The target is an isoprenyl transferase from Alphaproteobacteria.

Target sequence: MQSGERDRVTQTRPANRGWPRLVGHRRGAERVREIVQACPDLGIRWLTLYAFSTENWKRSTEEVLGLMAIFARYIEREADRLAAAGVRMRFIGERSRFDPKLQRLMAGIEARTAGYDRLNLTVAVNYGGRDEILRAARKVAEAAALGLLDPNHLTEAAFSERLDTGGLPDPDLVVRTSGETRTSNFLPWQAAYAEYEFTATLWPDFTAEEMAAIIARFSNRERRFGAAKA

Starting minibinder: MSFEEFISLLRTLFDEYVAVKKSDDPDKEKADEILDLILDVVFEYIDNFLDENDEDDPDYALMKGASDMFGGFGELTITLEKN

In silico complex, binder last:
């Protein structure tokens, strides 16, 4: 009986258990398109997605070039689909350590979508908010050392222009999926006055309907409190 | 499979993708189908790795990052129209 029981148990394969993770990756990509398509009707003009970071990777760029090449083809295909829908795409984060072909692809996507205005989609890749702030601080220090700015007259606006998000408005809402209830290293300067929404919903299940409900709650809070707008 | 075996498999499949893309009259639908197959292989490897390993594995951060890159967005921001 043990042999037959082990045979029945061994028929269970991690990849074949029907667990949501594999389905989630496919639904996650489809969800991006669905959410982006819903944005204009919901009054959303700027959407930023936090994708990934390489800061903790233990392997060199050469060891993972194949994976980066696949990612490059994937983002190119998705960008072409989004561009056909009138989406302007931008990337933020530290891209200088990526393969040069990926860097050129990202810049090309930004350039060829720059004229679109149905939605501004920003994808944060290899992004850390504290790193971004340090990079902006270095730009300020360099400009001051060259006499190009007076540090005693540095404003929040002038500092913001030196962030990766320079020229973009600050967010109204930050949404954290998957049950997280803490702040993260995502846009800490820019989100200083944003409202946070936390949901247990995983991204693949995060529908336009749930997003609409989040916006409705935000709008109701603004109405009730007559929020001072910045 | 090992990370090295996974990467070798991906290179083989990606070469097939490139061969379709470089043909005289590229079949875009076939190229998309091959890319979808490659992505399925990637997702299966990542899922199996993350189910069986933790932060002590030197490749964990890479696999977690790859999972997030392909559809694991856990955080987003929204800016509404200003009237």
């Amino acid at each position: 009986m043990q042999s037959g029981e082990r045979d029945r148990v061994t028929q269970t394969r991690p990849a074949n258990r029907g667990w949501p993770r594999l389905v989630g990756h496919r639904r996650g990509a489809e969800r991006v398109r669905e959410i982006v398509q819903a944005c204009p009707d919901l009054g959303i003009r700027w959407l930023t997605l936090y994708a990934f970071s390489t800061e903790n990777w233990k392997r060199s760029t050469e060891e993972v070039l194949g994976l980066m090449a696949i990612f490059a083809r994937y983002i190119e295909r998705e960008a072409d689909r989004l561009a056909a829908a009138g989406v302007r795409m931008r990337f933020i984060g530290e891209r200088s350590r990526f393969d040069p072909k990926l860097q050129r692809l990202m810049a090309g996507i930004e350039a060829r979508t720059a004229g679109y205005d149905r939605l501004n989609l920003t994808v944060a890749v290899n992004y850390g908010g504290r790193d971004e702030i340090l990079r902006a601080a270095r730009k300020v220090a360099e400009a001051a050392a060259l006499g190009l700015l007076d540090p005693n007259h540095l404003t929040e606006a002038a500092f913001s222009e030196r962030l990766d998000t320079g020229g973009l408005p600050d967010p109204d809402l930050v949404v954290r999926t998957s049950g997280e209830t803490r702040t993260s290293n995502f846009l800490p300067w820019q989100a200083a006055y944003a409202e946070y929404e936390f949901t247990a919903t995983l991204w693949p299940d995060f529908t336009a309907e749930e997003m609409a409900a989040i916006i409705a709650r935000f709008s109701n809070r603004e109405r009730r409190f007559g929020a001072a707008k910045a | 499979m090992s990370f090295e075996e996974f990467i070798s498999l991906l290179r083989t499949l990606f070469d097939e993708y490139v061969a379709v893309k470089k043909s005289d009259d590229p079949d875009k639908e076939k190229a998309d189908e091959i890319l979808d197959l490659i992505l399925d292989v990637v997702f299966e490897y990542i899922d199996n790795f993350l189910d069986e390993n933790d932060e002590d594995d030197p490749d964990y951060a890479l696999m977690k990052g790859a999972s997030d890159m392909f559809g694991g967005f856990g955080e987003l921001t929204i800016t509404l129209e200003k009237n």

No experimental measurements stand behind the structures or binding outcomes described here; all are predictions.

## Phe14 and Asp47

In the binder's first helix, Phe14 rests against the target's Ala69, Ile70 and Arg73. In its second helix, Asp47 touches target Arg21 and hydrogen-bonds to the backbone of Leu22. What effect do F14A and D47M together have on affinity?

Predicted affinity decreases, so the starting design remains the parent, the best design so far and the basis for the next candidate. Ala14 makes no lasting contact, and Met47 still reaches Arg21 but lacks the hydrogen bond. Either loss could be responsible, since alanine leaves a gap and methionine is a poor hydrogen-bond partner.

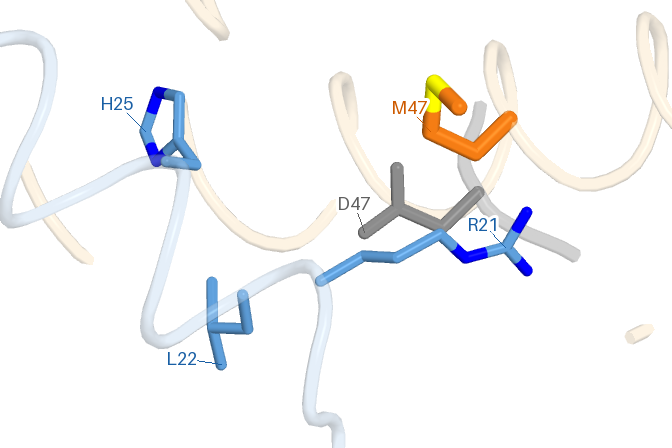
D47M beside target Arg21, Leu22 and His25, with the old side chain gray, the new one orange and target residues blue. The close-ups each come from a single predicted structure, whose polar contacts are dashed; the discussion ignores those that don't recur across predictions.

## Pro58

Binder Pro58 lies in a loop and only grazes the target's Lys58. Does P58V reduce affinity?

Yes, it is predicted to, and the parent stays. Valine grazes the same lysine, so the contacts do not explain the drop. Proline's rigidity may help shape the loop leading into the third helix.

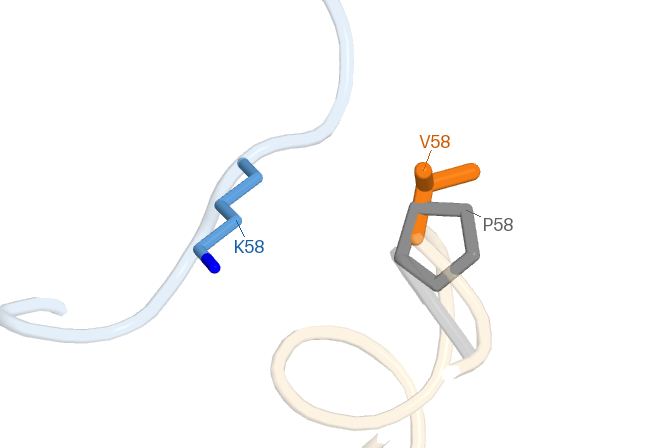
P58V near target Lys58.

## Asp40 and Thr79

Asp40, in the binder's second helix, forms a salt bridge with target Arg26. Thr79, in the binder's strand, pairs backbone to backbone with target Arg45 and Trp46, touches Trp46 and Pro169, and hydrogen-bonds to the backbone of Asp170. Should we worry that D40E with T79I might harm binding?

Yes, binding is predicted to worsen, and neither replacement is kept. Glu40 preserves the salt bridge. Ile79 touches more of the target's Pro169 to Pro171 loop, but loses the hydrogen bonds to Asp170 and Arg45. The missing threonine hydroxyl is a plausible cause, though it is not tested alone.

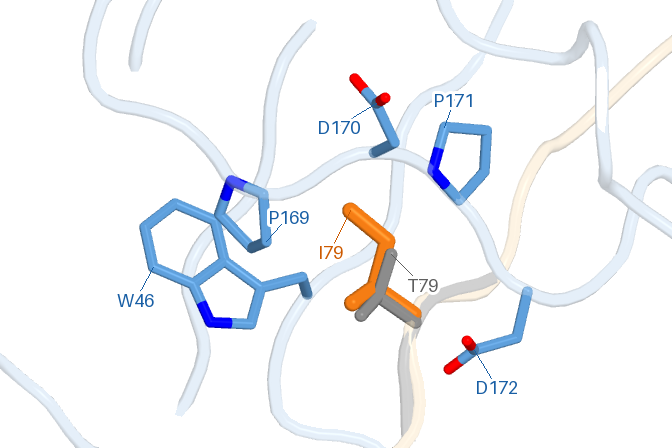
T79I among target Trp46, Pro169, Asp170, Pro171 and Asp172.

## Tyr17, Ile38 and Glu75

The binder's helical residues Tyr17 and Ile38 lean on target Arg73 and Ile70, respectively. Its strand residue Glu75 pairs with the backbone of target Tyr50, touches Val174 and Phe186, forms a salt bridge with Arg176 and hydrogen-bonds to Ser184. What happens to binding in the Y17N, I38V, E75P variant?

It is predicted to go down, leaving the parent in place. Val38 still meets Ile70, but Asn17 hardly reaches Arg73. Pro75 keeps the Tyr50 pairing while giving up the salt bridge and the Ser184 bond, and binder Gly74 loses its backbone pairing with target Thr177. Stripping these polar links from the strand probably contributes.

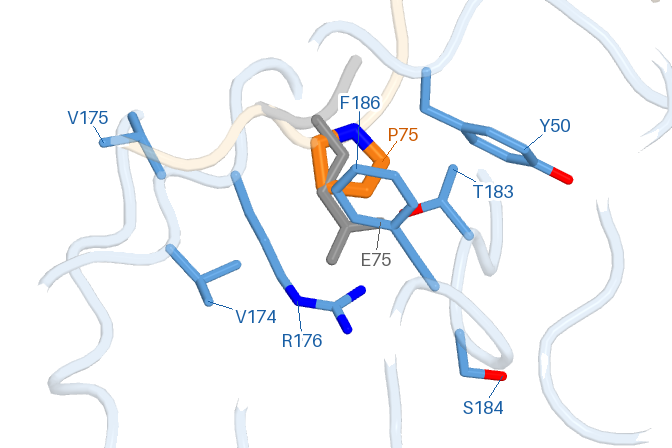
E75P with target Tyr50, Val174, Arg176, Ser184 and Phe186.

## Phe14, Asp32 and Gly71

Binder Phe14 covers target Ala69, Ile70 and Arg73, while Asp32 in the second helix forms salt bridges with target Arg77 and Arg81. Gly71, in the loop before the binder's strand, brushes target Gly28, Trp203 and Pro204. Could F14L, D32I and G71E cost the binder some of its grip?

Yes, the predicted grip loosens sharply, and the candidate is dropped. It cannot be placed reliably on the target, so there are no new contacts to read. Isoleucine cannot form salt bridges, and glutamate may crowd a turn suited to glycine, but the blame cannot be assigned.

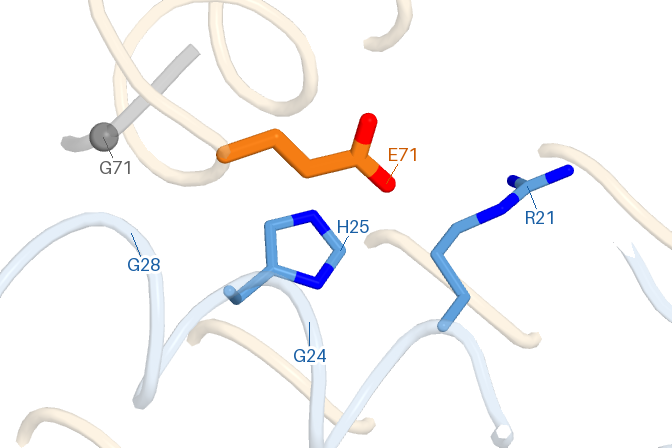
G71E near target Arg21, Gly24, His25 and Gly28.

## Leu50, Leu62 and Glu81

Leu50, in the binder's second helix, just reaches target Arg21, and Leu62 in the third sits against target Trp57 and Val64. Binder Glu81, just past the strand, pairs with the backbone of target Gly43 and forms a salt bridge with Arg45. How do L50D, L62V and E81W change affinity?

They are predicted to lower it greatly, so the parent stands. Again no trustworthy bound arrangement emerges. A charge in place of a leucine, a shorter hydrophobic side chain and a bulky ring in place of an acid could each do harm.

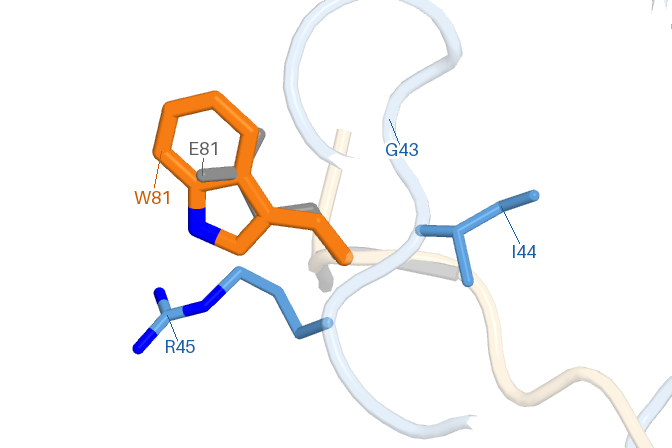
E81W beside target Gly43, Ile44 and Arg45.

## Phe14 and Asp40

The parent still has Phe14 on target Ala69, Ile70 and Arg73, and Asp40 paired with target Arg26. What is the effect of F14M with D40G?

There is no discernible effect on predicted affinity, and the parent is retained. Met14 holds on to Ile70 and Arg73, suggesting that a long, flexible hydrophobic side chain can stand in for the ring. Gly40 only skims target Leu22, so the Arg26 salt bridge appears dispensable, at least in this pairing.

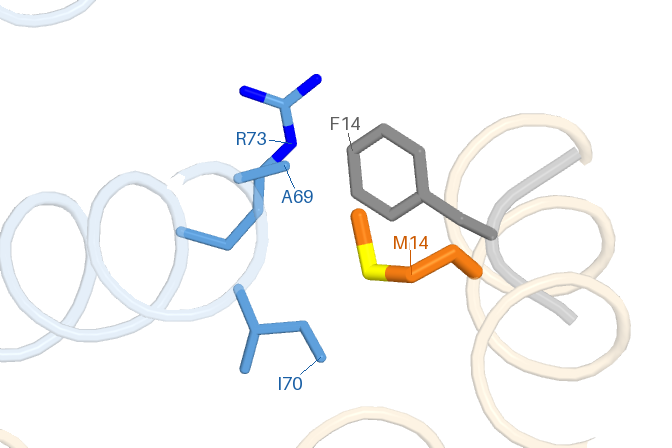
F14M against target Ala69, Ile70 and Arg73.

## Asn48 and Gly65

Asn48, in the binder's second helix, has no persistent target contact. Gly65, in the third, comes only faintly into contact with target Phe52 and Trp57. Do N48K and G65M reduce affinity?

No, they are predicted to raise it, and this candidate becomes the parent. Met65 settles against target Val64, Lys48 remains uninvolved, and binder Arg11 gains a salt bridge with target Glu62. Methionine plausibly fills a hydrophobic space and suits a helix better than glycine, although an indirect contribution from Lys48 cannot be excluded.

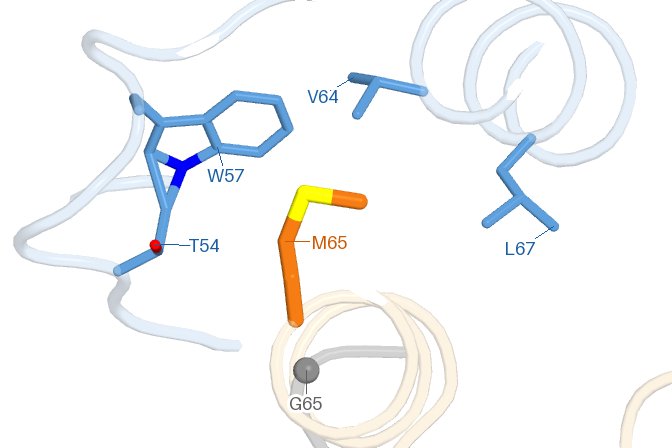
G65M among target Thr54, Trp57, Val64 and Leu67, with the old binder laid onto the new pose.

## Asp47 and Glu81

In the new parent, Asp47 touches target Leu22 and Val23 and hydrogen-bonds to His25. Binder Glu81 pairs with target Gly43 and lies along Arg45. Is there reason to fear that D47S and E81D will weaken binding?

Yes, weaker binding is predicted, and both are discarded. Asp81 keeps the same contacts, whereas Ser47 lets go of its partners and merely brushes target Pro20. The binder's Arg11 salt bridge also disappears. Position 47 is the likelier culprit, since both serine and methionine there lose aspartate's hydrogen bonding, but neither is tried alone.

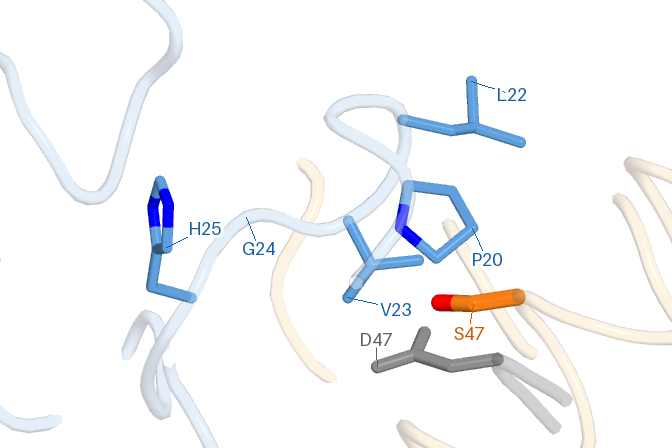
D47S beside the target stretch from Pro20 to His25.

## Phe43

Phe43, in the binder's second helix, lies against target His25 and Arg26. What happens to binding in the F43Y variant?

It is predicted to go up, and Tyr43 is carried forward. The ring keeps both partners and adds target Ala29, while binder Asp47 picks up target Gly24, though the Arg11 salt bridge is lost. Tyrosine's extra reach and polar tip may suit this partly polar surface, but no new hydrogen bond appears.

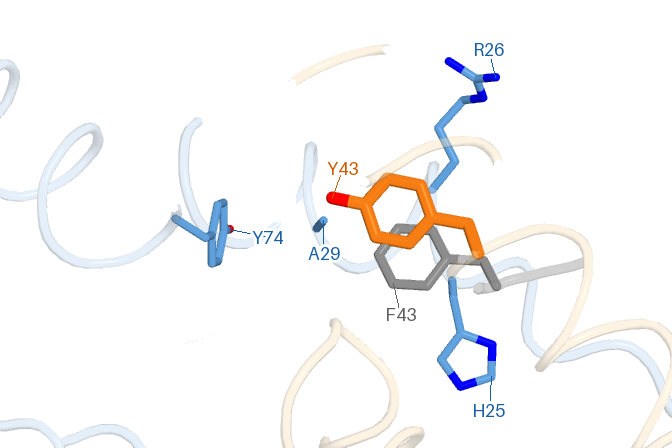
F43Y with target His25, Arg26, Ala29 and Tyr74.

## Met65

The parent's Met65 nestles against target Trp57 and Val64. Could M65R cost the binder some of its hold?

Yes, the modelled hold loosens greatly, so methionine stays. Arg65 makes only glancing contact with target Asn56, and the binder shifts: its Tyr43 leaves target Arg26 and Ala29, and its Ile46 leaves His25. A charged group probably fits poorly in this hydrophobic spot, which supports a role for methionine in the earlier gain.

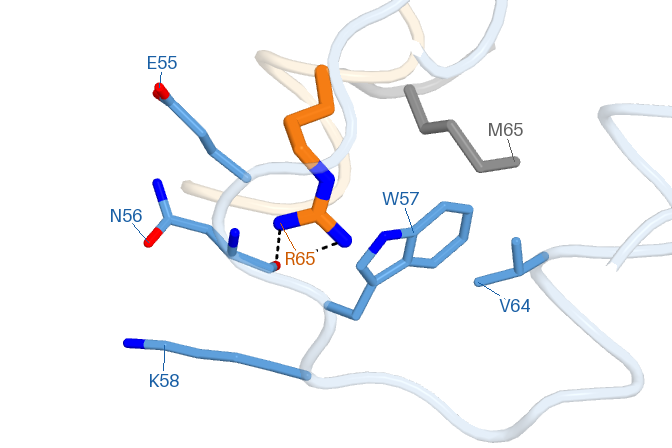
M65R near target Asn56, Trp57 and Val64.

## Phe3 and Phe73

Phe3, in the binder's first helix, touches target Glu63. Phe73, in the loop before the strand, sits among target Val32, Leu49, Tyr50, Ala51 and Trp203. How do F3L and F73L change affinity?

They probably leave it unchanged, by prediction, and the parent is kept. Leu3 loses steady contact. Leu73 gives up Val32, Leu49 and Trp203, but reaches target Phe52 and forms backbone hydrogen bonds with Tyr50 and Ala51. Those bonds may offset the lost packing.

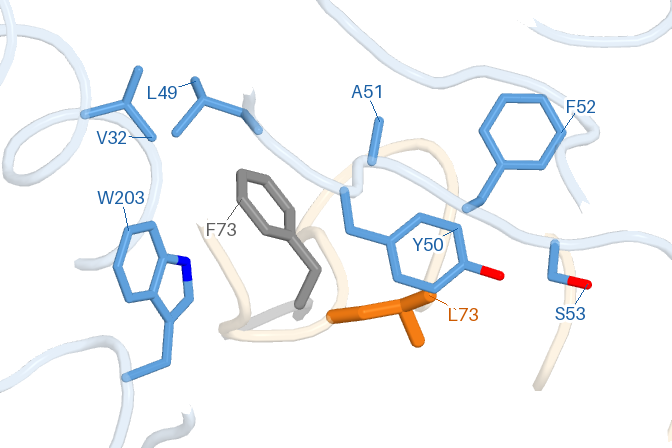
F73L among target Val32, Leu49, Tyr50, Ala51, Phe52 and Trp203.

## Ser67

Ser67, in the binder's third helix, touches and hydrogen-bonds to target His25. What effect does S67Y have on affinity?

Predicted affinity decreases, and the parent keeps serine. Tyr67 reaches target Trp19, Pro20 and Leu22 and hydrogen-bonds to the Pro20 backbone. However, the His25 bond is gone, and binder Tyr43 and Ile46 trade their contacts with Arg26, Ala29 and His25 for Leu22. In this parent, the exchange seems to cost more than it returns.

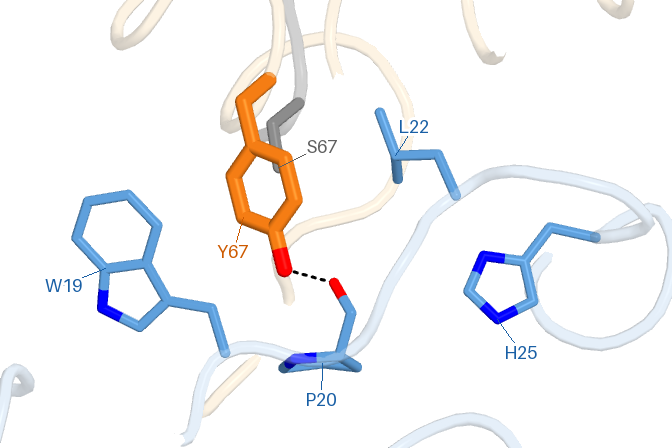
S67Y with target Trp19, Pro20, Leu22 and His25.

## Ile7, Ser67 and Leu76

Ile7, in the binder's first helix, touches target Glu63, and Ser67 bonds to target His25. Binder Leu76 pairs with the backbone of target Val175 and points from the strand toward Leu47, Leu49 and Trp203. Do I7F, S67Y and L76F together reduce affinity?

No, they are predicted to raise it, and all three enter the parent. Phe7 adds target Leu67. Phe76 drops Leu47 but extends to Phe206 and Met211, keeping its backbone pairing. Tyr67 makes the same contacts as when it was unfavorable alone, so the gain probably comes from fuller hydrophobic packing by one or both phenylalanines.

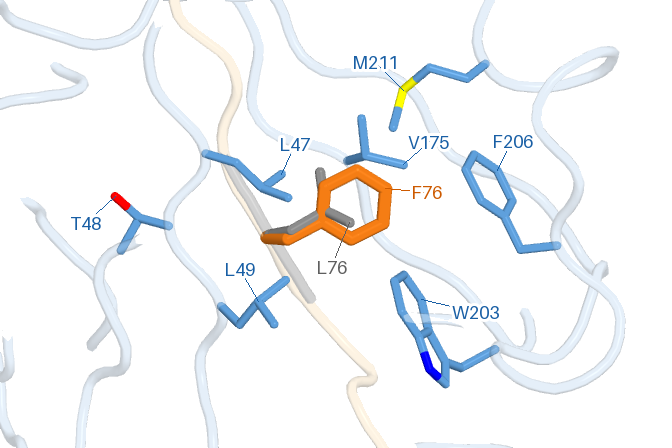
L76F among target Leu47, Leu49, Val175, Trp203, Phe206 and Met211.

## Phe7, Gly74 and Leu80

Binder Phe7 now touches target Glu63 and Leu67, and loop residue Gly74 hydrogen-bonds through its backbone to target Thr177. At the end of the binder's strand, Leu80 tucks against target Ile44, Ile215 and Phe218. Should F7Y, G74H and L80S be a worry for binding?

Yes, binding is predicted to worsen greatly, and the parent stays. Tyr7 loses Leu67, while His74 keeps the Thr177 bonds. Ser80 gains a hydrogen bond to target Asp172 but abandons its hydrophobic partners. That emptied pocket is the most evident suspect, though the other replacements may share the blame.

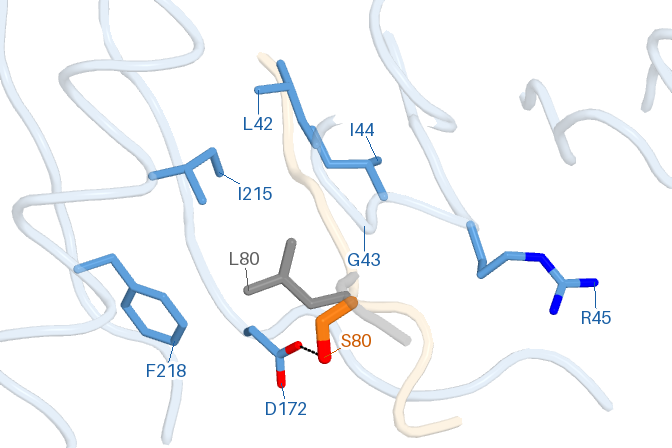
L80S with target Ile44, Asp172, Ile215 and Phe218.

## What the target wants

The best design carries I7F, F43Y, N48K, G65M, S67Y and L76F. It is predicted to bind far better than the starting design, with a confidently modelled interface.

Final sequence: MSFEEFFSLLRTLFDEYVAVKKSDDPDKEKADEILDLILDVVYEYIDKFLDENDEDDPDYALMKMAYDMFGGFGEFTITLEKN

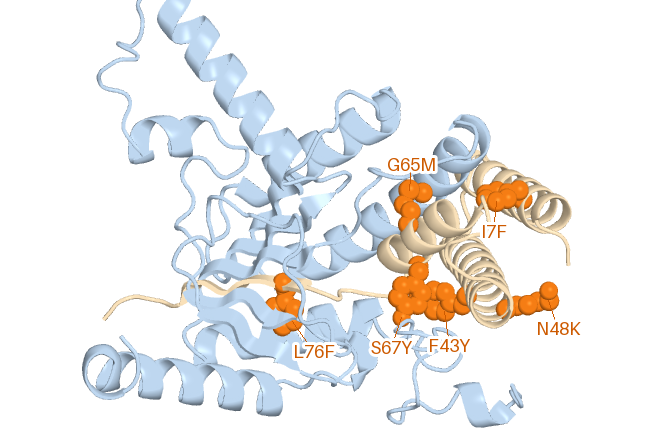
The whole final complex, with the target pale blue, the binder pale orange and side chains that differ from the start as orange spheres.

The predictions favor a binder strand, residues 75 to 80, that pairs with the target's backbone around Arg45 to Tyr50 and Asp172 to Val175. Along it, hydrophobic Phe76, Ile78 and Leu80 fill nonpolar pockets, while Glu75 and Thr79 supply polar links to target Arg176, Ser184 and Asp170. Just before it, position 73 appears to accept phenylalanine or leucine.

On the binder's helices, they favor methionine at 65 against target Trp57, and large hydrophobic side chains at 7 and 14 against the helix bearing Leu67 and Ile70. Tyrosine at 43 and a hydrogen-bonding aspartate at 47 suit the target's loop around Leu22. Binder Asp32 and Asp36 pair with target Arg77, although their contribution is not isolated, and Tyr67 is supported only in combination.

The clearest things to avoid are arginine at 65 and valine in place of Pro58. Candidates that put a small polar residue at 80, or remove the polar side chains at 47, 75 or 79, are also predicted to bind less well, though each carries other replacements too.